A lone phenylalanine, held in a loop near the end of the chain shown, is the most distinctive residue of this site. It belongs to an SCP2 domain-containing protein from the fungus *Cercospora*. The binder is a minibinder, a small helical protein. The structures and binding outcomes described here were all computed; none was measured in a laboratory.

Target sequence: MGNLASDNSSTRVFDNIRQTIIDNQDTSQKAIKEIGGIFAFELAGDEGGVWHVDLKESGTVNEGFAPQGKAYDVLFQLEVSDFEQPIDETEGVSNELSSSGRMTVSGKTELAAHLEKVFELGRDMPNFGTL

Starting binder sequence: SSLKDLKAAVKAAGGDAKKAVKLYKELFKKYPGLEKSLSDKVILRVLKELGLSLDEAKFHYFAIMEAIALKRNPKKAARYKKMEENMLKKIKAQ

The phenylalanine is F128 of the target. Around it lie nonpolar M125, P126 and L131, and beside them runs an acidic and polar stretch of helix and loop that includes D23, N24 and D26. In the starting model, the binder's helices 4 and 5 covered the nonpolar part with L44, L54, A57, Y61 and F62. Helix 6 ran along the polar part, with K76 and R79 paired to the target's D124, K89 to D26, and K90 to D23. Each round below changed the working design, which was replaced only when a variant was predicted to bind better.

### Round 1: R79L

The mutation R79L was made in helix 6 of the binder. R79 hydrogen-bonded to the target's backbone at E120 and R123, lay against R123, and formed a salt bridge with D124. Leucine is nonpolar and can do none of that polar work.

The variant was predicted to bind more weakly, and the starting design remained the working design. The model gave no pose reliable enough to show what L79 touched. Loss of the charge and hydrogen bonds is the likely reason.

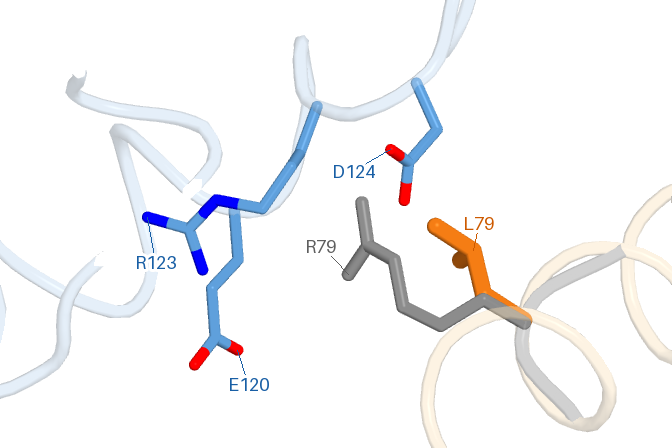
R79L on the earlier design's pose, with the old side chain in gray, the new one in orange and the target's E120, R123 and D124 in blue. The close-ups each come from a single predicted structure, whose polar contacts are dashed; only those that persist from model to model count as bonds in the text.

### Round 2: L44W

L44, in helix 4, rested against the target's F128 and L131. The mutation L44W kept a nonpolar character but put a much larger aromatic ring in its place.

L44W was a poorer predicted binder, and the working design stayed as it was. Its pose was too uncertain for contacts to be read. The added bulk may have been hard to fit between the helix and the target.

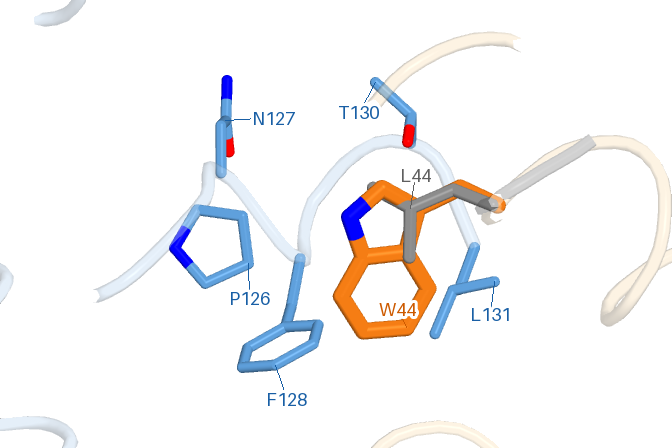
L44W laid onto the earlier design's pose, near the target's P126, N127, F128, T130 and L131.

### Round 3: L44M

The same leucine was next replaced by methionine, L44M. This is a milder mutation: the new side chain is also nonpolar, but it is unbranched and more flexible.

Computed binding went down, and L44 was kept. Again the pose could not be trusted. No contact explains the result, though it suggests that a nonpolar side chain is not enough here and that leucine's shape may matter.

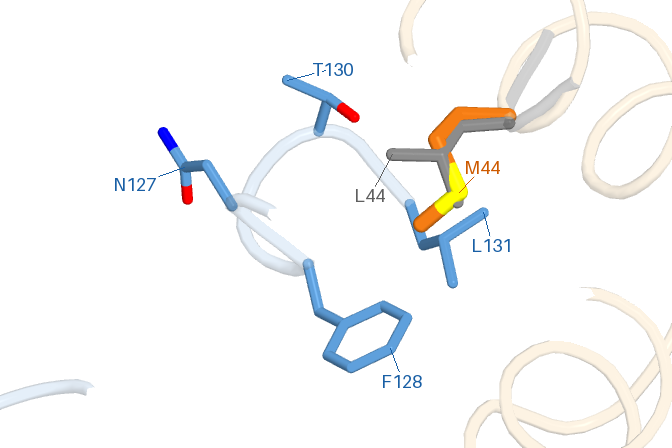
L44M laid onto the earlier design's pose, with the target's N127, F128, T130 and L131.

### Round 4: M83F

M83, in helix 6, touched only M125 of the target. The mutation M83F exchanged its flexible chain for an aromatic ring.

Predicted affinity was much higher, and M83F became the working design. F83 still met M125 and now also reached T20, D23 and N24. Elsewhere, K48 gained a hydrogen bond to the backbone of T130, and N86 gained bonds to D26 and to the backbone of Q25. R79 gave up its salt bridge with D124 and its contact with R123, while K75 lost its salt bridge with E91. The broad nonpolar ring probably covers more of the target than methionine did.

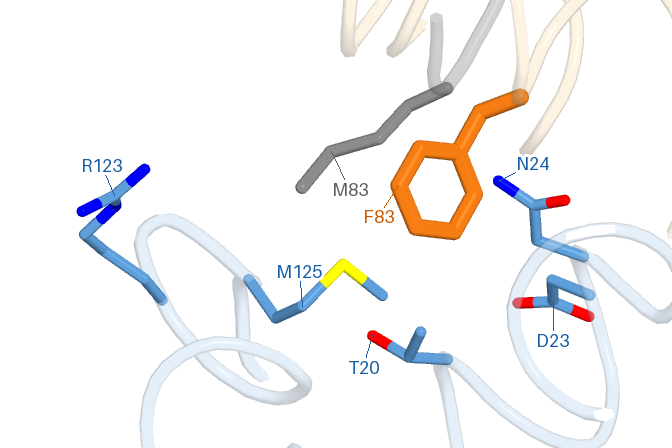
M83F, with the target's T20, D23, N24, R123 and M125.

### Round 5: F62E

F62, in helix 5, lay against the target's M125 and F128. The mutation F62E replaced its ring with a shorter, negatively charged side chain.

This variant was predicted to bind far more weakly, so F62 was retained. The model offered no dependable pose for E62. A charged group is likely a poor partner for these nonpolar neighbors.

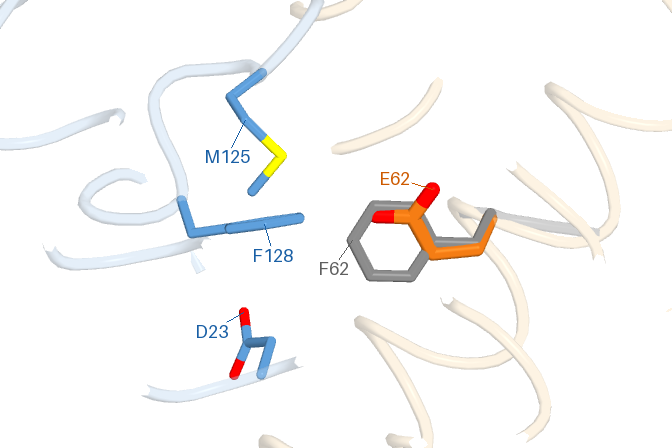
F62E laid onto the earlier design's pose, with the target's D23, M125 and F128.

### Round 6: R79G

In the working design, R79 hydrogen-bonded to the target's backbone at L121 and R123. The mutation R79G removed the side chain entirely.

Computed binding fell sharply, and the arginine stayed. No trustworthy pose emerged for the variant. Glycine has no side chain with which to make those hydrogen bonds, which probably accounts for much of the loss.

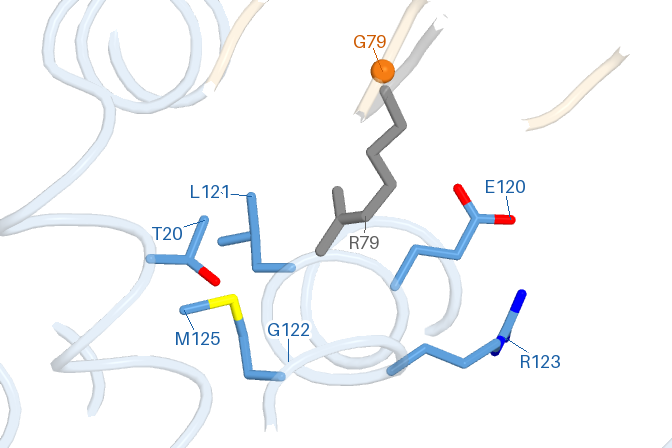
R79G, with the target's T20, E120, L121, G122, R123 and M125.

### Round 7: R79K

The mutation R79K tested the same position with the positive charge preserved. Lysine carries a single amine where arginine has a larger group able to form more hydrogen bonds.

R79K was a much poorer predicted binder, and the working design did not change. K79 still hydrogen-bonded to the target's backbone, at E120 and R123. Y80 gained a bond to the backbone of D124, but N86 lost its bonds to D26 and to the backbone of Q25. Positive charge alone therefore seems insufficient at this position, and the losses at N86 may have contributed.

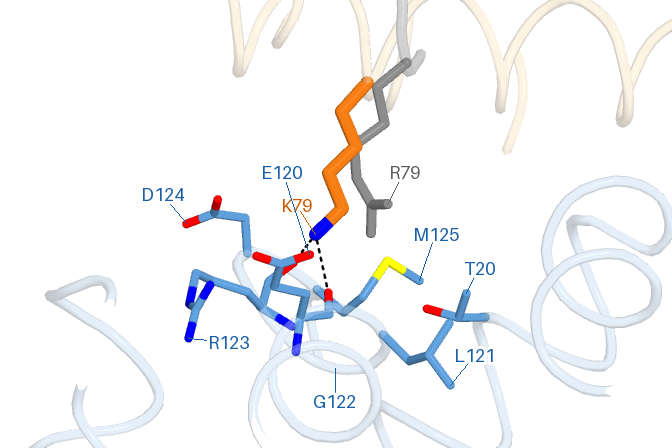
R79K, with the target's T20, E120, L121, G122, R123, D124 and M125.

### Round 8: F62Y

F62 was changed again, this time by F62Y. The mutation kept the aromatic ring that met M125 and F128 and added a hydroxyl group.

Predicted affinity was about the same, and F62 was carried forward. Y62 held both contacts, and it also touched and hydrogen-bonded to D23. Y80 gained a bond to the backbone of D124, while N86 lost its bond to D26. Keeping the ring probably preserved binding, with the gains and losses in polar contacts roughly balancing.

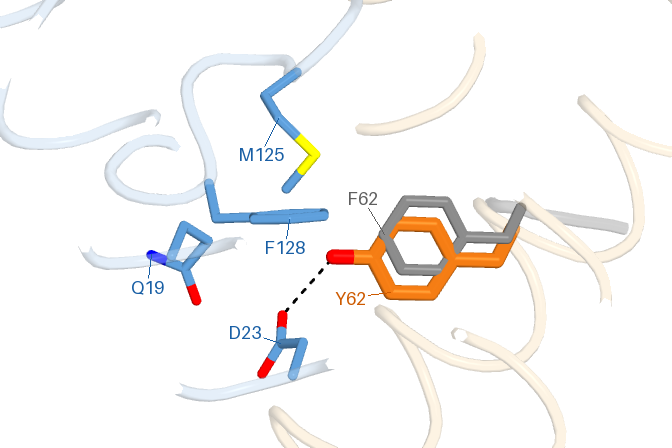
F62Y, with the target's Q19, D23, M125 and F128.

### Round 9: K58I

K58, in helix 5, formed a salt bridge with the target's D23 and also lay against F128. The mutation K58I kept a nonpolar side chain but took away the charge.

The variant was predicted to bind far worse, and K58 remained. Its pose was not reliable enough to describe. Losing a positive charge opposite an aspartate is the likeliest cause.

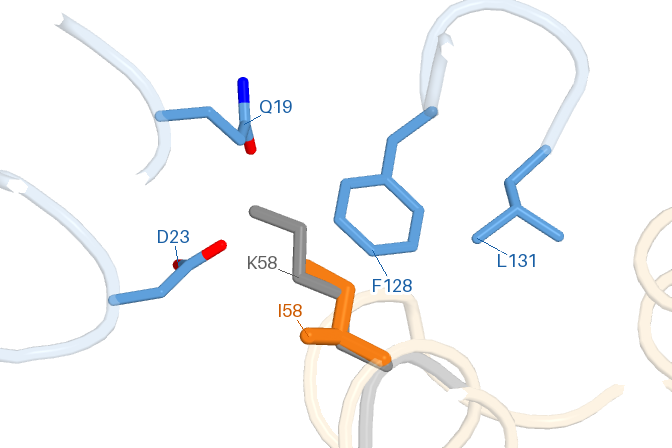
K58I laid onto the earlier design's pose, with the target's Q19, D23, F128 and L131.

### Round 10: F62I

The mutation F62I put a branched, nonpolar side chain where the aromatic ring had met M125 and F128. It removed the ring without bringing in any charge.

Predicted affinity was much lower, and the working design kept F62. The model could not place the variant with confidence. Set beside F62E and F62Y, the result suggests that an aromatic ring is needed here.

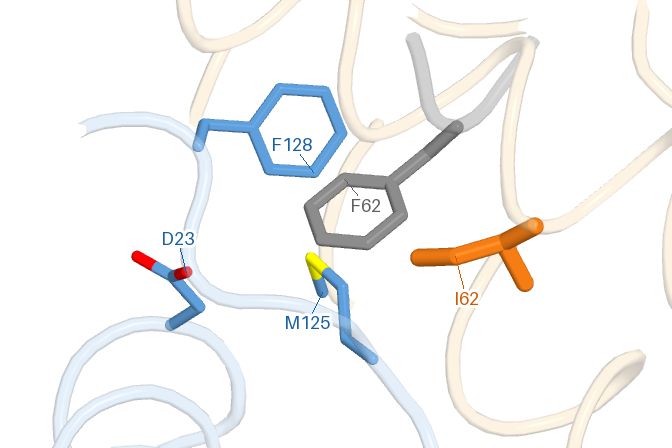
F62I, with the target's D23, M125 and F128.

### Round 11: M87H

M87, in helix 6, lay against the target's D23. The mutation M87H brought in a polar ring that can carry a positive charge.

Computed binding went down by a large margin, and M87 was retained. H87 still touched D23, but F83 no longer did, and N86 lost its bonds to D26 and to the backbone of Q25. R79 regained a salt bridge with D124 and a bond to the backbone of E120, and Y80 met D124. The lost contacts of F83 and N86 may outweigh those gains.

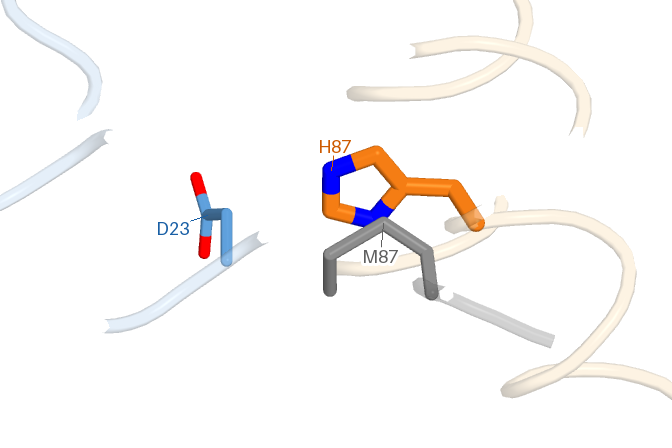
M87H, with the target's D23.

### Round 12: N86P

N86, in helix 6, touched N24 and hydrogen-bonded to N24, D26 and the backbone of Q25, all on the target. The mutation N86P replaced its amide with a nonpolar ring.

N86P was predicted to bind far more weakly, leaving the working design in place. P86 still touched N24 but made none of the hydrogen bonds. R79 lost its bond to the backbone of L121, although it regained contact with R123 and a salt bridge with D124, and Y80 met D124. Proline's side chain cannot hydrogen-bond, which likely explains at least part of the drop.

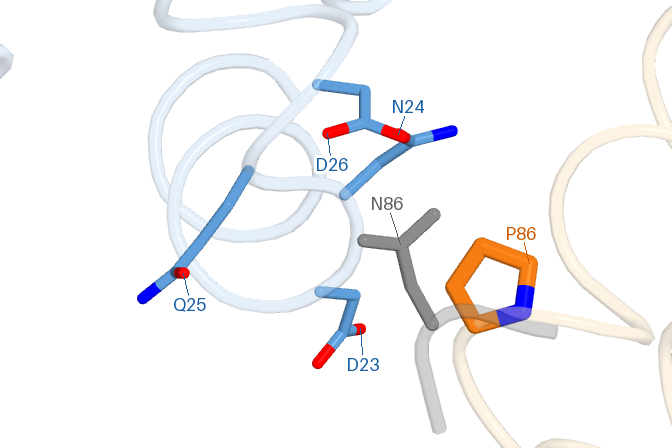
N86P, with the target's D23, N24, Q25 and D26.

### Round 13: M87R

The mutation M87R placed a long, positively charged side chain where methionine had rested against the target's D23. On charge alone, arginine and aspartate might be expected to attract.

The variant was a far poorer predicted binder, so M87 was kept. No pose was certain enough to show whether the pair formed. As with M87H, a nonpolar side chain may suit this position better than a polar one.

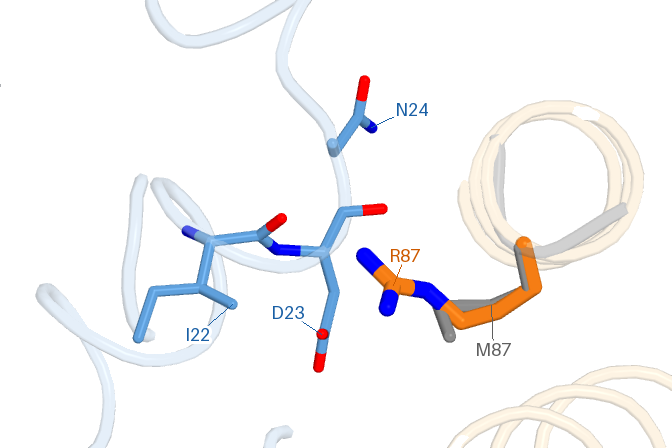
M87R laid onto the earlier design's pose, with the target's I22, D23 and N24.

### Round 14: K48M

K48, in helix 4, hydrogen-bonded to the target's backbone at T130 and lay against L131. The mutation K48M kept a long, flexible chain but removed the charged amine.

Predicted affinity was far lower, and the lysine stayed. The model reached no secure pose. Methionine could still meet L131 but cannot replace the amine's hydrogen bond, a probable reason for the loss.

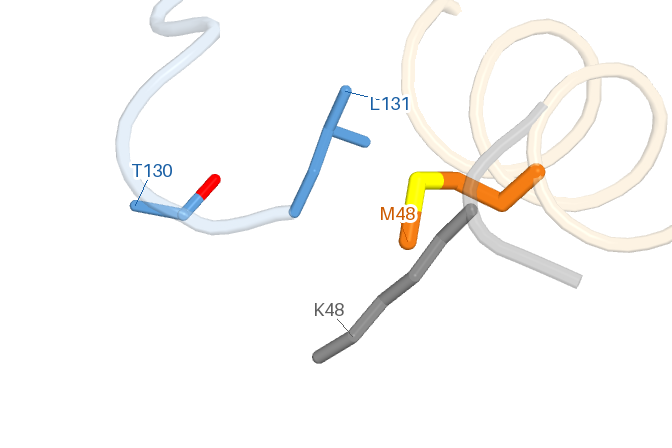
K48M, with the target's T130 and L131.

### Round 15: F83R

F83, which had entered with M83F, touched the target's T20, D23, N24 and M125. The mutation F83R exchanged its ring for a long, charged side chain.

F83R was predicted to bind worse, and F83 held its place. R83 touched only M125 and hydrogen-bonded to the backbone of R123 and D124. R79 lost its backbone bonds to L121 and R123, N86 lost its bond to the backbone of Q25, and K75 and R79 formed salt bridges with E91. The new polar contacts apparently did not make up for the ring's broad nonpolar surface.

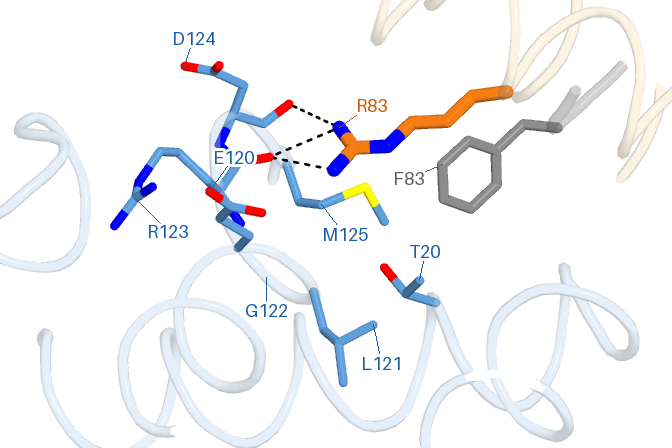
F83R, with the target's T20, E120, L121, G122, R123, D124 and M125.

### Round 16: K48E

K48 was changed once more, by K48E. The mutation reversed the charge of the side chain that bonded to the backbone of T130 and lay against L131.

Computed binding dropped steeply, and K48 was kept. E48 made only faint contact with T130 and L131, and the hydrogen bond was gone. Together with K48M, this points to a need for lysine's positively charged amine.

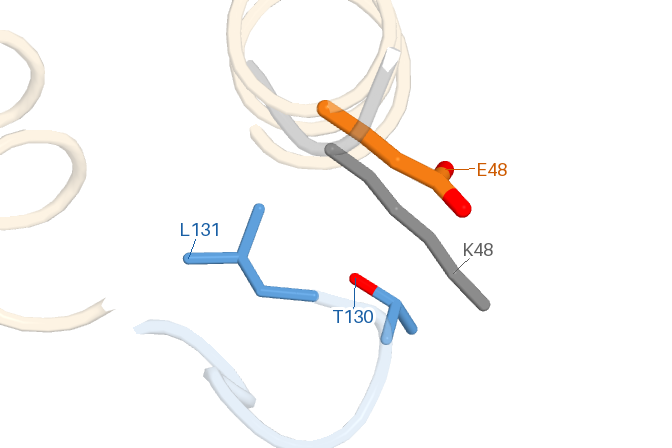
K48E, with the target's T130 and L131.

### Round 17: K82S

K82, in helix 6, had only a slight contact with the target's N24. The mutation K82S replaced its long, charged chain with a short one ending in a hydroxyl.

The variant was predicted to bind more tightly, and K82S joined M83F in the working design. S82 hydrogen-bonded to N24, and neighboring N86 came into contact with D26. A small polar side chain seems to suit N24 better than the long lysine did.

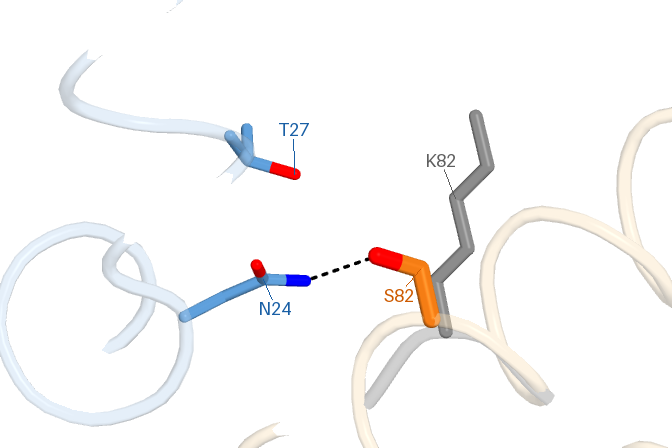
K82S, with the target's N24 and T27.

### Round 18: L44K

The mutation L44K put a positive charge where leucine met the target's F128 and L131.

L44K was predicted to bind more weakly, and L44 remained. K44 kept both contacts and hydrogen-bonded to the backbone of N127. L54 now met F128, F62 met P126, and Y80 met D124. In exchange, F62 left F128, D40 left P126, and K48 lost its bond to the backbone of T130. Placing a charge in this nonpolar patch may have cost more than the new bond returned.

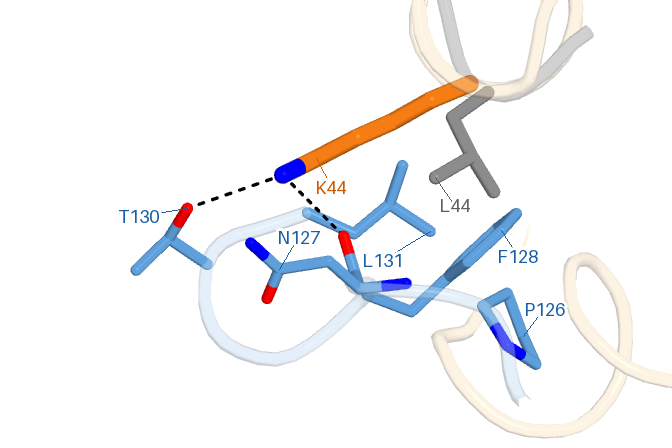
L44K, with the target's P126, N127, F128, T130 and L131.

The best design overall carried K82S and M83F, and was predicted to bind far better than the starting design.

Final binder sequence: SSLKDLKAAVKAAGGDAKKAVKLYKELFKKYPGLEKSLSDKVILRVLKELGLSLDEAKFHYFAIMEAIALKRNPKKAARYKSFEENMLKKIKAQ

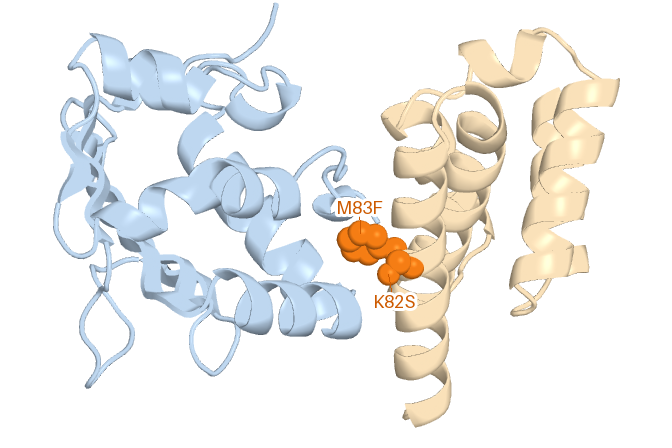
The whole final complex, with the target in pale blue, the binder in pale orange and the side chains that differ from the start as orange spheres.

### What this target wants from a binder

The predictions favor a binder that covers the nonpolar patch around the target's F128 and also answers the polar stretch beside it. At position 62, an aromatic ring is favored against M125 and F128: tyrosine served about as well as phenylalanine, while isoleucine and glutamate did not. Position 44 favors leucine, since a larger ring, a flexible methionine and a charged lysine were all predicted to be worse. At position 83, phenylalanine was favored over both methionine and arginine, probably for its broad contact with T20, D23, N24 and M125.

The polar positions are just as particular. Lysine is favored at 48, near T130 and L131, and at 58, facing D23, although only isoleucine was tried at 58. Arginine is favored at 79, where even lysine fell well short. Asparagine at 86 reaches N24, Q25 and D26, and proline was a poor substitute. Serine at 82 was favored over lysine beside N24. Methionine at 87 did better than histidine or arginine, so an acidic neighbor such as D23 does not by itself call for a basic side chain.

The predictions advise against putting charge into the patch around F128, removing the lysines that face D23 and T130, or trimming R79. Some cautions remain. Several poor variants had no reliable pose, so the reasons for their losses are inferred from what the old residue did. L54, A57 and Y61 also touch the nonpolar patch, and K76, K89 and K90 pair with target aspartates, but none of these was varied, so their importance is untested.